# Substitutions in a nanobody designed against YybR

The target is the putative HTH-type transcriptional regulator YybR from bacteria: MNNESIQRKSNIADTPYVYTLSILGGKWKMIILYLLYGHKVVRYNELKRLIGTITYKTLSIQLKELEKDGLVTRKEYPQVPPKVEYSLSEKGRSLIPIMGAMCIWGQEHR

The starting binder is a nanobody (VHH), numbered sequentially along its chain: QVQLVESGGGLVQVGGSLRLSCVVSGSIFSLATVGWYRQAPGKRREMVADIYPFGSTDYAGSVKGRFTISRDNAKKTSYLQMNNVKPEDTGVYYCRLEFAGDYWGQGTQVTVSS

Here is the predicted structure of the unmutated complex.
Amino acid sequence: MNNESIQRKSNIADTPYVYTLSILGGKWKMIILYLLYGHKVVRYNELKRLIGTITYKTLSIQLKELEKDGLVTRKEYPQVPPKVEYSLSEKGRSLIPIMGAMCIWGQEHR
Amino acid sequence: QVQLVESGGGLVQVGGSLRLSCVVSGSIFSLATVGWYRQAPGKRREMVADIYPFGSTDYAGSVKGRFTISRDNAKKTSYLQMNNVKPEDTGVYYCRLEFAGDYWGQGTQVTVSS
């Protein structure tokens, strides 16, 4: 297989930019990541409350995807009822400068 | 532009108290983690305390129970209350802001004498 031939016909989907969008895109993921940064550790039900308009189903899906992508750490405590906490992983914390850059851009253009 | 100005350093006797302040210019203060670091002569700069945007804190083990970090978002200011100071607390104390970049103040000297 000739990689140069394939790359000349490549689409935008093979770029690092689109990869990052696939991980961070959508309405909720960057909001969740900022809340986990800003609160350090957040319980599942508190995260639902802080976002407000997100459904429990959607929140659960978003958190599972973030965990699968290595951005969020989930910790469950053995108690009744179970306590489940979320925090940023080390990889998730590497996004903090990116979140900050988004905020600065927003301040300059809104 | 983001600028950080530390103040409140000086000479303090062993067992005494001192309060450091870090005033931050810029609207991102409330969104950022504020840290206090210190550097003793001949040593690397080390973390002392962090305070997150919504108030969670972390402390180095050597200062836990003696130092308290706080923030006042309306004044864009962080405080480091240093109680029961020890000779090993001597050094230059730096304020750090982490969110839209990595910003440091110029530092304020703390000297603990017996």

All structures and changes in binding described here are computational predictions, not laboratory measurements.

## Trial 1: T33R, P53T, E98H and F99W

Combining T33R, P53T, E98H and F99W lowers predicted affinity relative to the starting design, which remains the reference. In CDR3, F99 lies against target Y34, Y37, M99, G100 and C103, whereas the larger W99 keeps only G100. R33 in CDR1 loses threonine's hydrogen bonds to target Y37, and T53 in CDR2 only grazes target Y37 and G38. H98 preserves a backbone hydrogen bond to Y37, but the grip around this tyrosine appears looser overall.

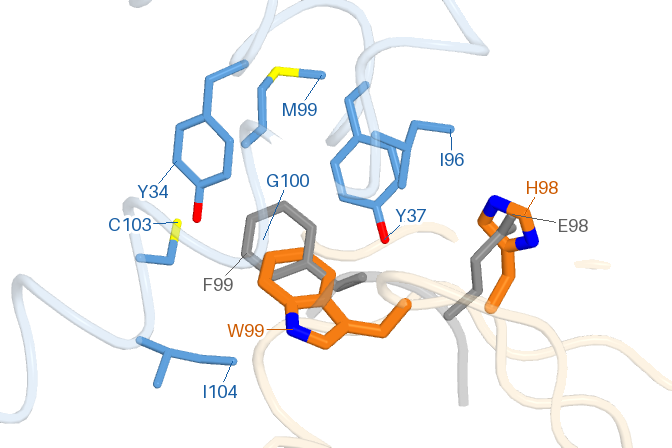
F99W and E98H near target Y34, Y37, G100 and C103, with old side chains gray, new ones orange and target residues blue. Throughout, dashed lines are the polar contacts of just the one model drawn; the text follows the consensus of the predictions, so the two can differ.

## Trial 2: S30P, E98D, F99G and A100V

S30P, E98D, F99G and A100V leave predicted affinity about level, and the reference stands. Glycine gives up the extensive packing of F99, and V100 retains target G100 but not I104. D98 keeps the backbone bond to target Y37, while P30 makes no lasting contact. New packing of binder I28 against target I104 and binder F54 against target L35 may compensate for the missing ring.

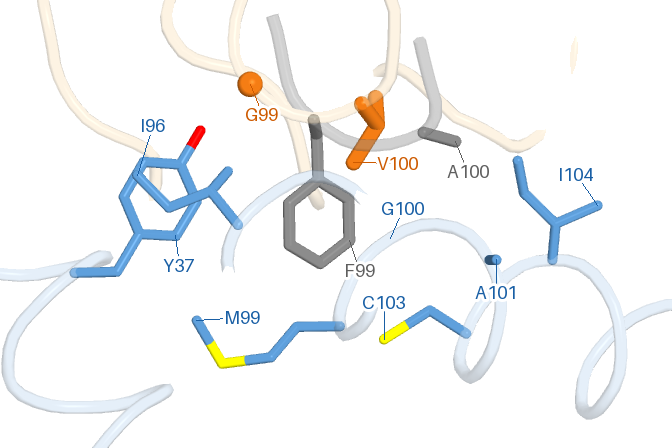
F99G and A100V beside target Y37, G100, C103 and I104.

## Trial 3: S27I and S56T

With S27I and S56T, the calculation shows essentially no preference, so neither is kept. Isoleucine in CDR1 cannot replace the hydrogen bond from S27 to target Q107, although binder I28 now rests against that residue. In CDR2, T56 retains a hydroxyl and, like serine, bonds to the backbone of target H39 while contacting target K40.

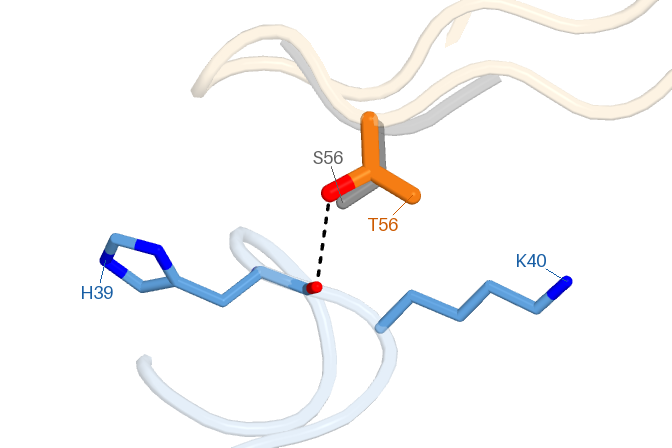
S56T beside target H39 and K40.

## Trial 4: F54Y, S56T, T57S and F99Y

The set F54Y, S56T, T57S and F99Y is disfavored by the calculation. Both new tyrosines lose contact with target Y34, and Y99 also loses target M99. T56 behaves like serine, and S57 has no stable partner. The added hydroxyls may suit these largely nonpolar contacts poorly, though neither is tested alone.

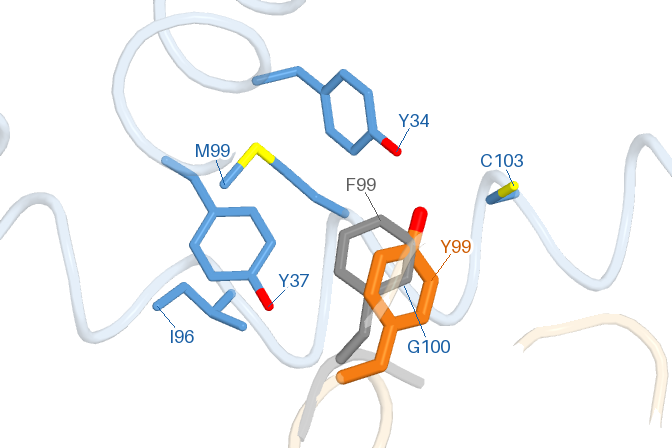
F99Y among target Y34, Y37, M99, G100 and C103.

## Trial 5: S30D and P53L

Predicted affinity falls with S30D and P53L. Residue 30 stays clear of the target, while L53 exchanges proline's contact with target Y37 for Y34 and forms a backbone bond with target G38. Binder S56 stops packing against target K40, and binder F99 against Y34. Removing proline's rigid ring may rearrange CDR2 at its neighbours' expense.

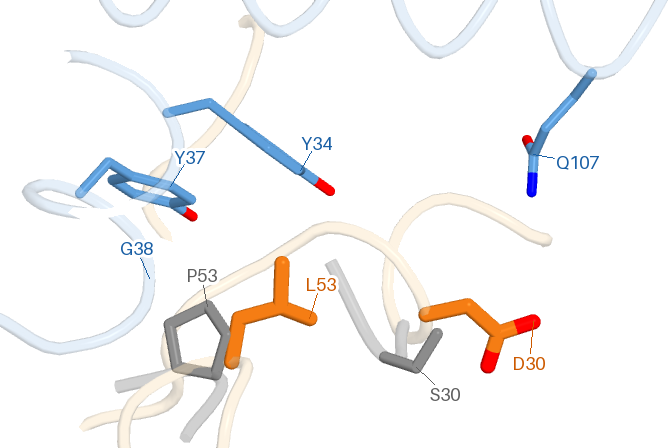
P53L and S30D, with target Y34, Y37, G38 and Q107.

## Trial 6: Y52H and F99Y

Y52H with F99Y is strongly disfavored, and the calculation cannot place the nanobody reliably. In the reference, Y52 lies against target K40, an arrangement that suits an aromatic ring and lysine's long chain. Smaller, more polar histidine may be a poor replacement, but its effect cannot be separated from that of F99Y.

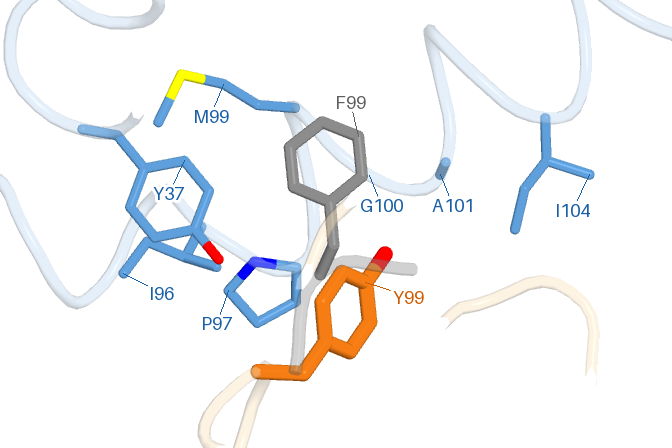
F99Y near target Y37, I96, M99 and G100.

## Trial 7: S30G, Y52F, F54W and F99S

Predicted affinity falls steeply on introducing S30G, Y52F, F54W and F99S. No dependable complex emerges, so only the former contacts offer clues. S30 has no stable partner, but the other substitutions alter the aromatic residues facing target K40, the G38 region and the helix around G100. Disturbing these together plausibly removes too much support.

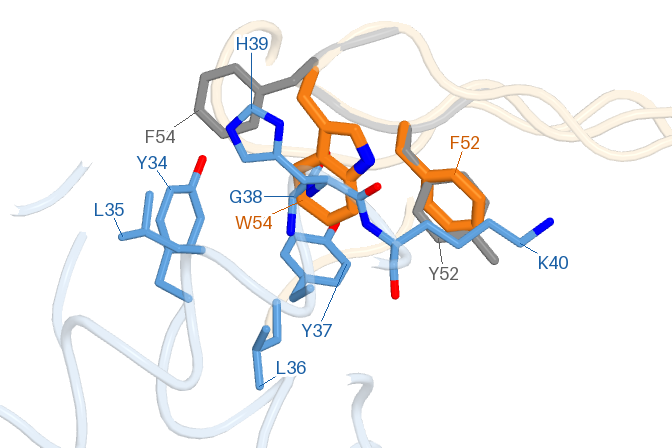
F54W and Y52F, overlaid on the earlier design's pose, near target Y34, G38, H39 and K40.

## Trial 8: I28L, A32L, F54L and S56T

The calculation disfavors I28L, A32L, F54L and S56T together. L28 gains packing against target I104, L32 only brushes target Y37, and T56 keeps its hydrogen bond. L54 preserves the backbone bond to target G38 but loses target Y34. Binder E98 trades its backbone bond to Y37 for a salt bridge with target R93, and binder S27 releases target Q107. The gains apparently fail to cover the losses.

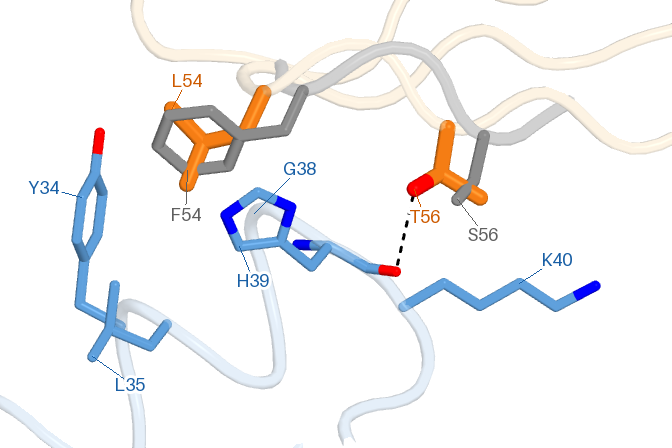
F54L and S56T beside target Y34, G38, H39 and K40.

## Trial 9: T33D and F54L

T33D with F54L brings a large fall in predicted affinity and leaves the binding geometry uncertain. In the reference, T33 both hydrogen-bonds to target Y37 and lies against it. Aspartate would put a charge beside that ring, possibly at a cost in desolvation. F54L still allows a defined complex in trial 8, which casts suspicion on T33D without isolating it.

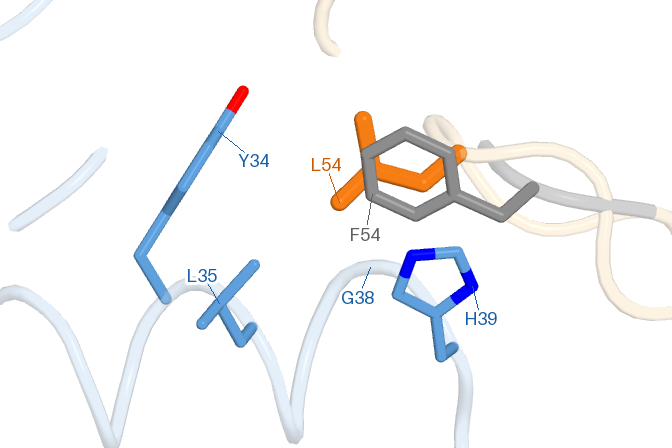
F54L near target Y34, L35, G38 and H39.

## Trial 10: I28N and F54G

Predicted affinity rises with I28N and F54G, and this design becomes the reference. G54 sheds the ring's packing but keeps the backbone bond to target G38. N28 contacts target C103, while binder L31 shifts from C103 to target Y34, adding a backbone hydrogen bond. Removing the phenyl ring may give CDR1 access to Y34, although the two substitutions share the credit.

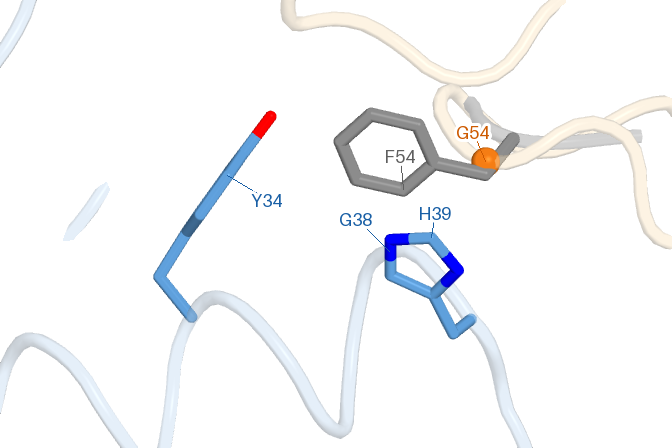
F54G beside target Y34, G38 and H39.

## Trial 11: T57I and E98Y

T57I and E98Y are favored by the calculation and pass into the reference. The contacts do not explain the gain: I57 has no persistent partner, Y98 only skims target Y37, as E98 does in the preceding reference, and binder N28 loses target C103.

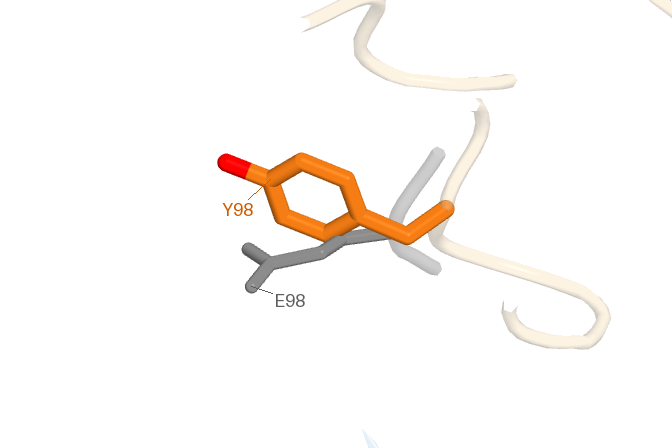
E98Y, with no target residue close enough to be drawn.

## Trial 12: N28I and T33I

N28I and T33I make little difference to predicted affinity and are not adopted. I28 reaches target I104, and I33 replaces threonine's side-chain hydrogen bond with packing against target Y37, keeping the backbone bond. Binder Y98 gains target I96. Meanwhile, binder L31 leaves target Y34 for a backbone bond to Y37, and binder Y52 loses Y37, so the exchanges seem to cancel.

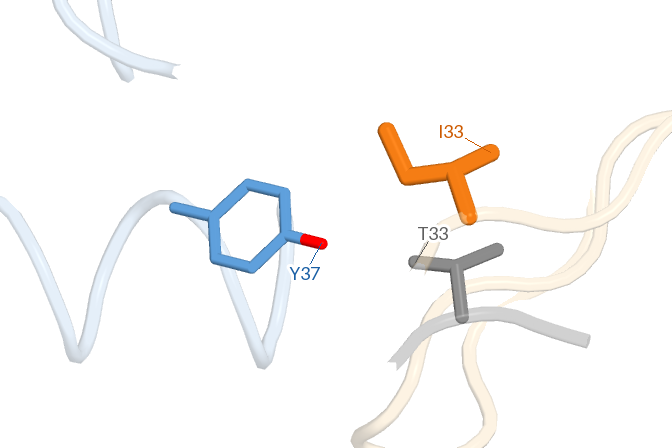
T33I beside target Y37.

## Trial 13: A100Q and G101D

The pair A100Q and G101D is heavily disfavored, yielding no trustworthy model of the complex. In the reference, A100 fits against target C103 and I104, with binder G101 at the edge of I104. Larger, polar side chains probably crowd this nonpolar helix surface, and losing glycine may also restrict the CDR3 turn.

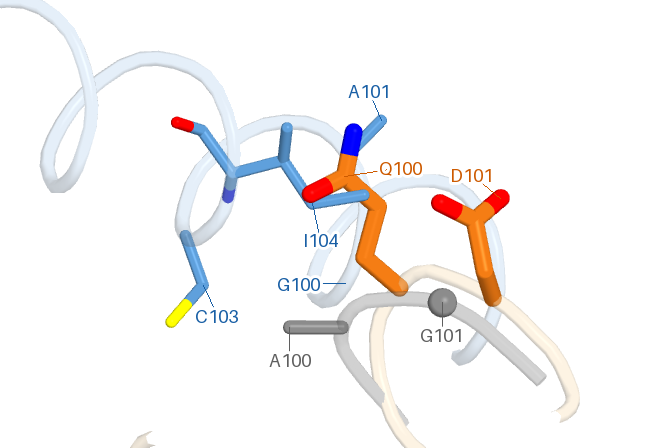
A100Q and G101D, overlaid on the earlier design's pose, near target G100, C103 and I104.

## Trial 14: Y52V and P53Q

With Y52V and P53Q, predicted affinity falls sharply. Both new residues retain their predecessors' target partners, and binder D50 even gains a salt bridge with target K40. The losses lie in CDR1, where L31 releases target Y34 and T33 loses its backbone bond to target Y37. The tyrosine and proline may therefore help position the neighbouring loop.

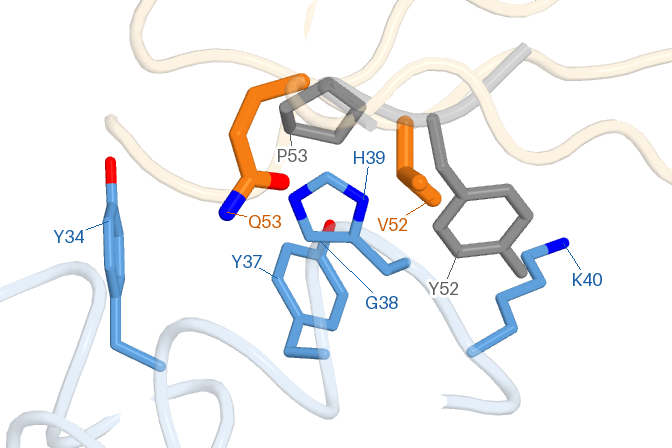
Y52V and P53Q near target Y34, Y37, G38 and K40.

## Trial 15: A32I and S56A

A32I and S56A together are strongly disfavored, and the nanobody's placement becomes unreliable. Alanine lacks the hydroxyl through which S56 bonds to the backbone of target H39, a bond that threonine preserves. Isoleucine also adds bulk where A32 only approaches target Y37. Either change could be responsible.

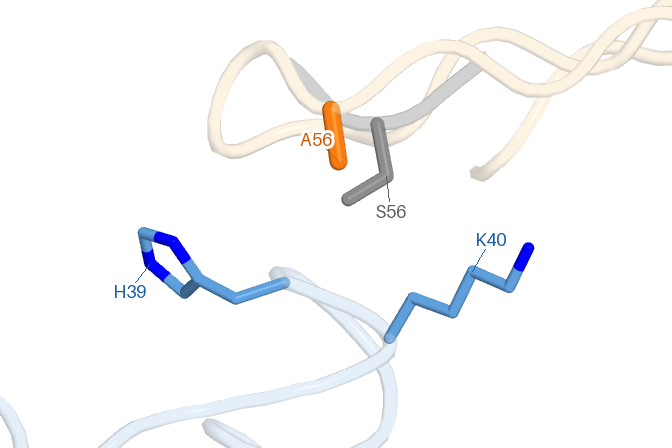
S56A beside target H39 and K40.

## Trial 16: N28I, L31Y, T33I and S56T

N28I, L31Y, T33I and S56T raise predicted affinity, giving a new reference. As in trial 12, I28 meets target I104, I33 meets target Y37, and binder Y98 gains target I96. Y31 gives up leucine's contacts with target Y34, bonds through its backbone to Y37 and lies against target C103, which binder A100 releases. T56 preserves serine's interactions. The comparison with trial 12 points to L31Y, S56T or both; the new contact with C103 makes tyrosine the likelier contributor.

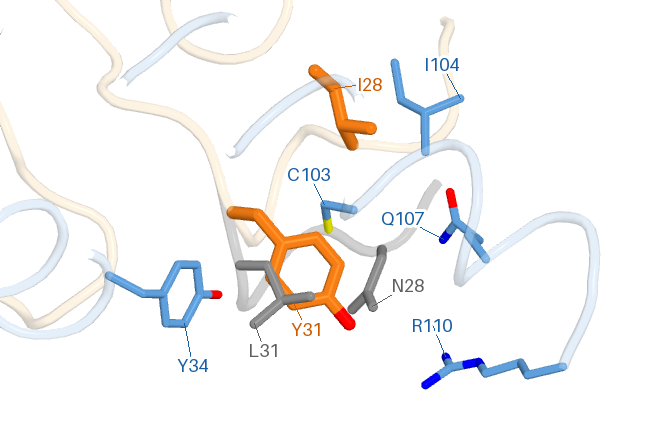
L31Y and N28I near target Y34, C103, I104 and Q107.

## Trial 17: I33F, Y52H, P53N and Y98Q

Predicted affinity falls markedly with I33F, Y52H, P53N and Y98Q, and no convincing complex is obtained, so the reference is retained. In that reference, I33, P53 and Y98 all engage target Y37, while Y52 contacts target K40. Enlarging one residue and making the others more polar probably disrupts this fit.

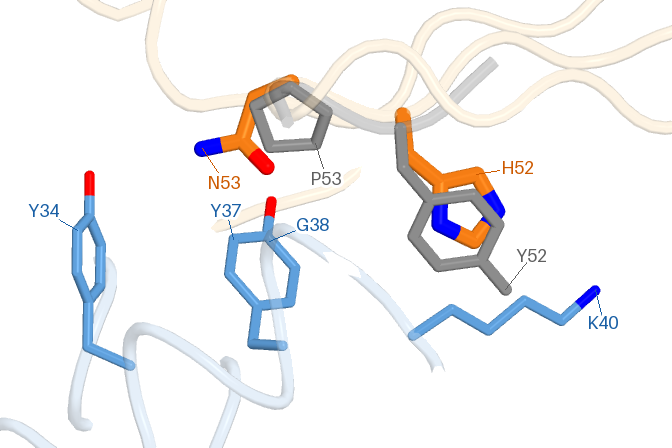
Y52H and P53N near target Y34, Y37, G38 and K40.

## The final design

The best design overall comes from trial 16. It is strongly favored over the start, and its interface is predicted with confidence. It carries L31Y, T33I, F54G, S56T, T57I and E98Y, with position 28 restored to isoleucine.

Its sequence is: QVQLVESGGGLVQVGGSLRLSCVVSGSIFSYAIVGWYRQAPGKRREMVADIYPGGTIDYAGSVKGRFTISRDNAKKTSYLQMNNVKPEDTGVYYCRLYFAGDYWGQGTQVTVSS

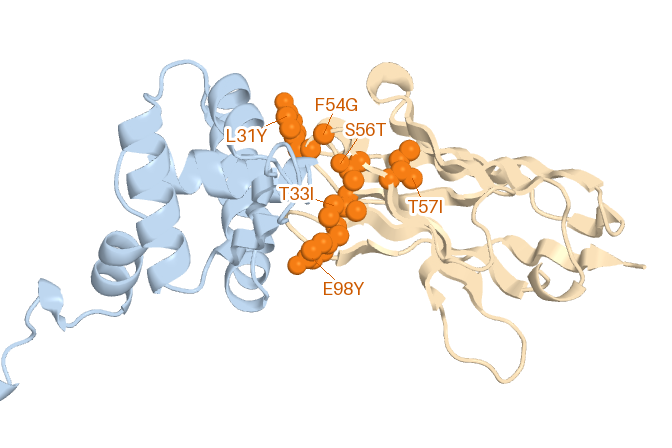
The final complex, with the target pale blue, the binder pale orange and side chains that differ from the start shown as orange spheres.

## What the predictions favor against YybR

The modelled interface centres on target Y37, which makes hydrogen bonds with the backbones of binder Y31, I33 and Y98 and is flanked by I33, P53 and F99. The predictions favor a compact, uncharged residue at binder position 33, either threonine or isoleucine, and proline at 53.

Along target G38 to K40, they favor backbone pairing through binder G54, a small hydroxyl-bearing residue at 56, and Y52 and the acidic D58 beside the lysine. Position 54 appears to need no side chain.

The target helix from I96 to I104 suits nonpolar and aromatic partners: binder I28, Y31, Y98, F99 and a small residue at 100. Binder S27 adds hydrogen bonds to target Q107, although both its side chain and that of F99 can be lost with little predicted cost alongside other changes.

The calculations argue against replacing binder Y52 or P53, placing charged or aromatic residues at 33, removing the hydroxyl at 56, using tyrosine, tryptophan or serine at 99, and adding polar bulk at 100 and 101. Because every trial combines substitutions, these preferences are inferred from groups of changes.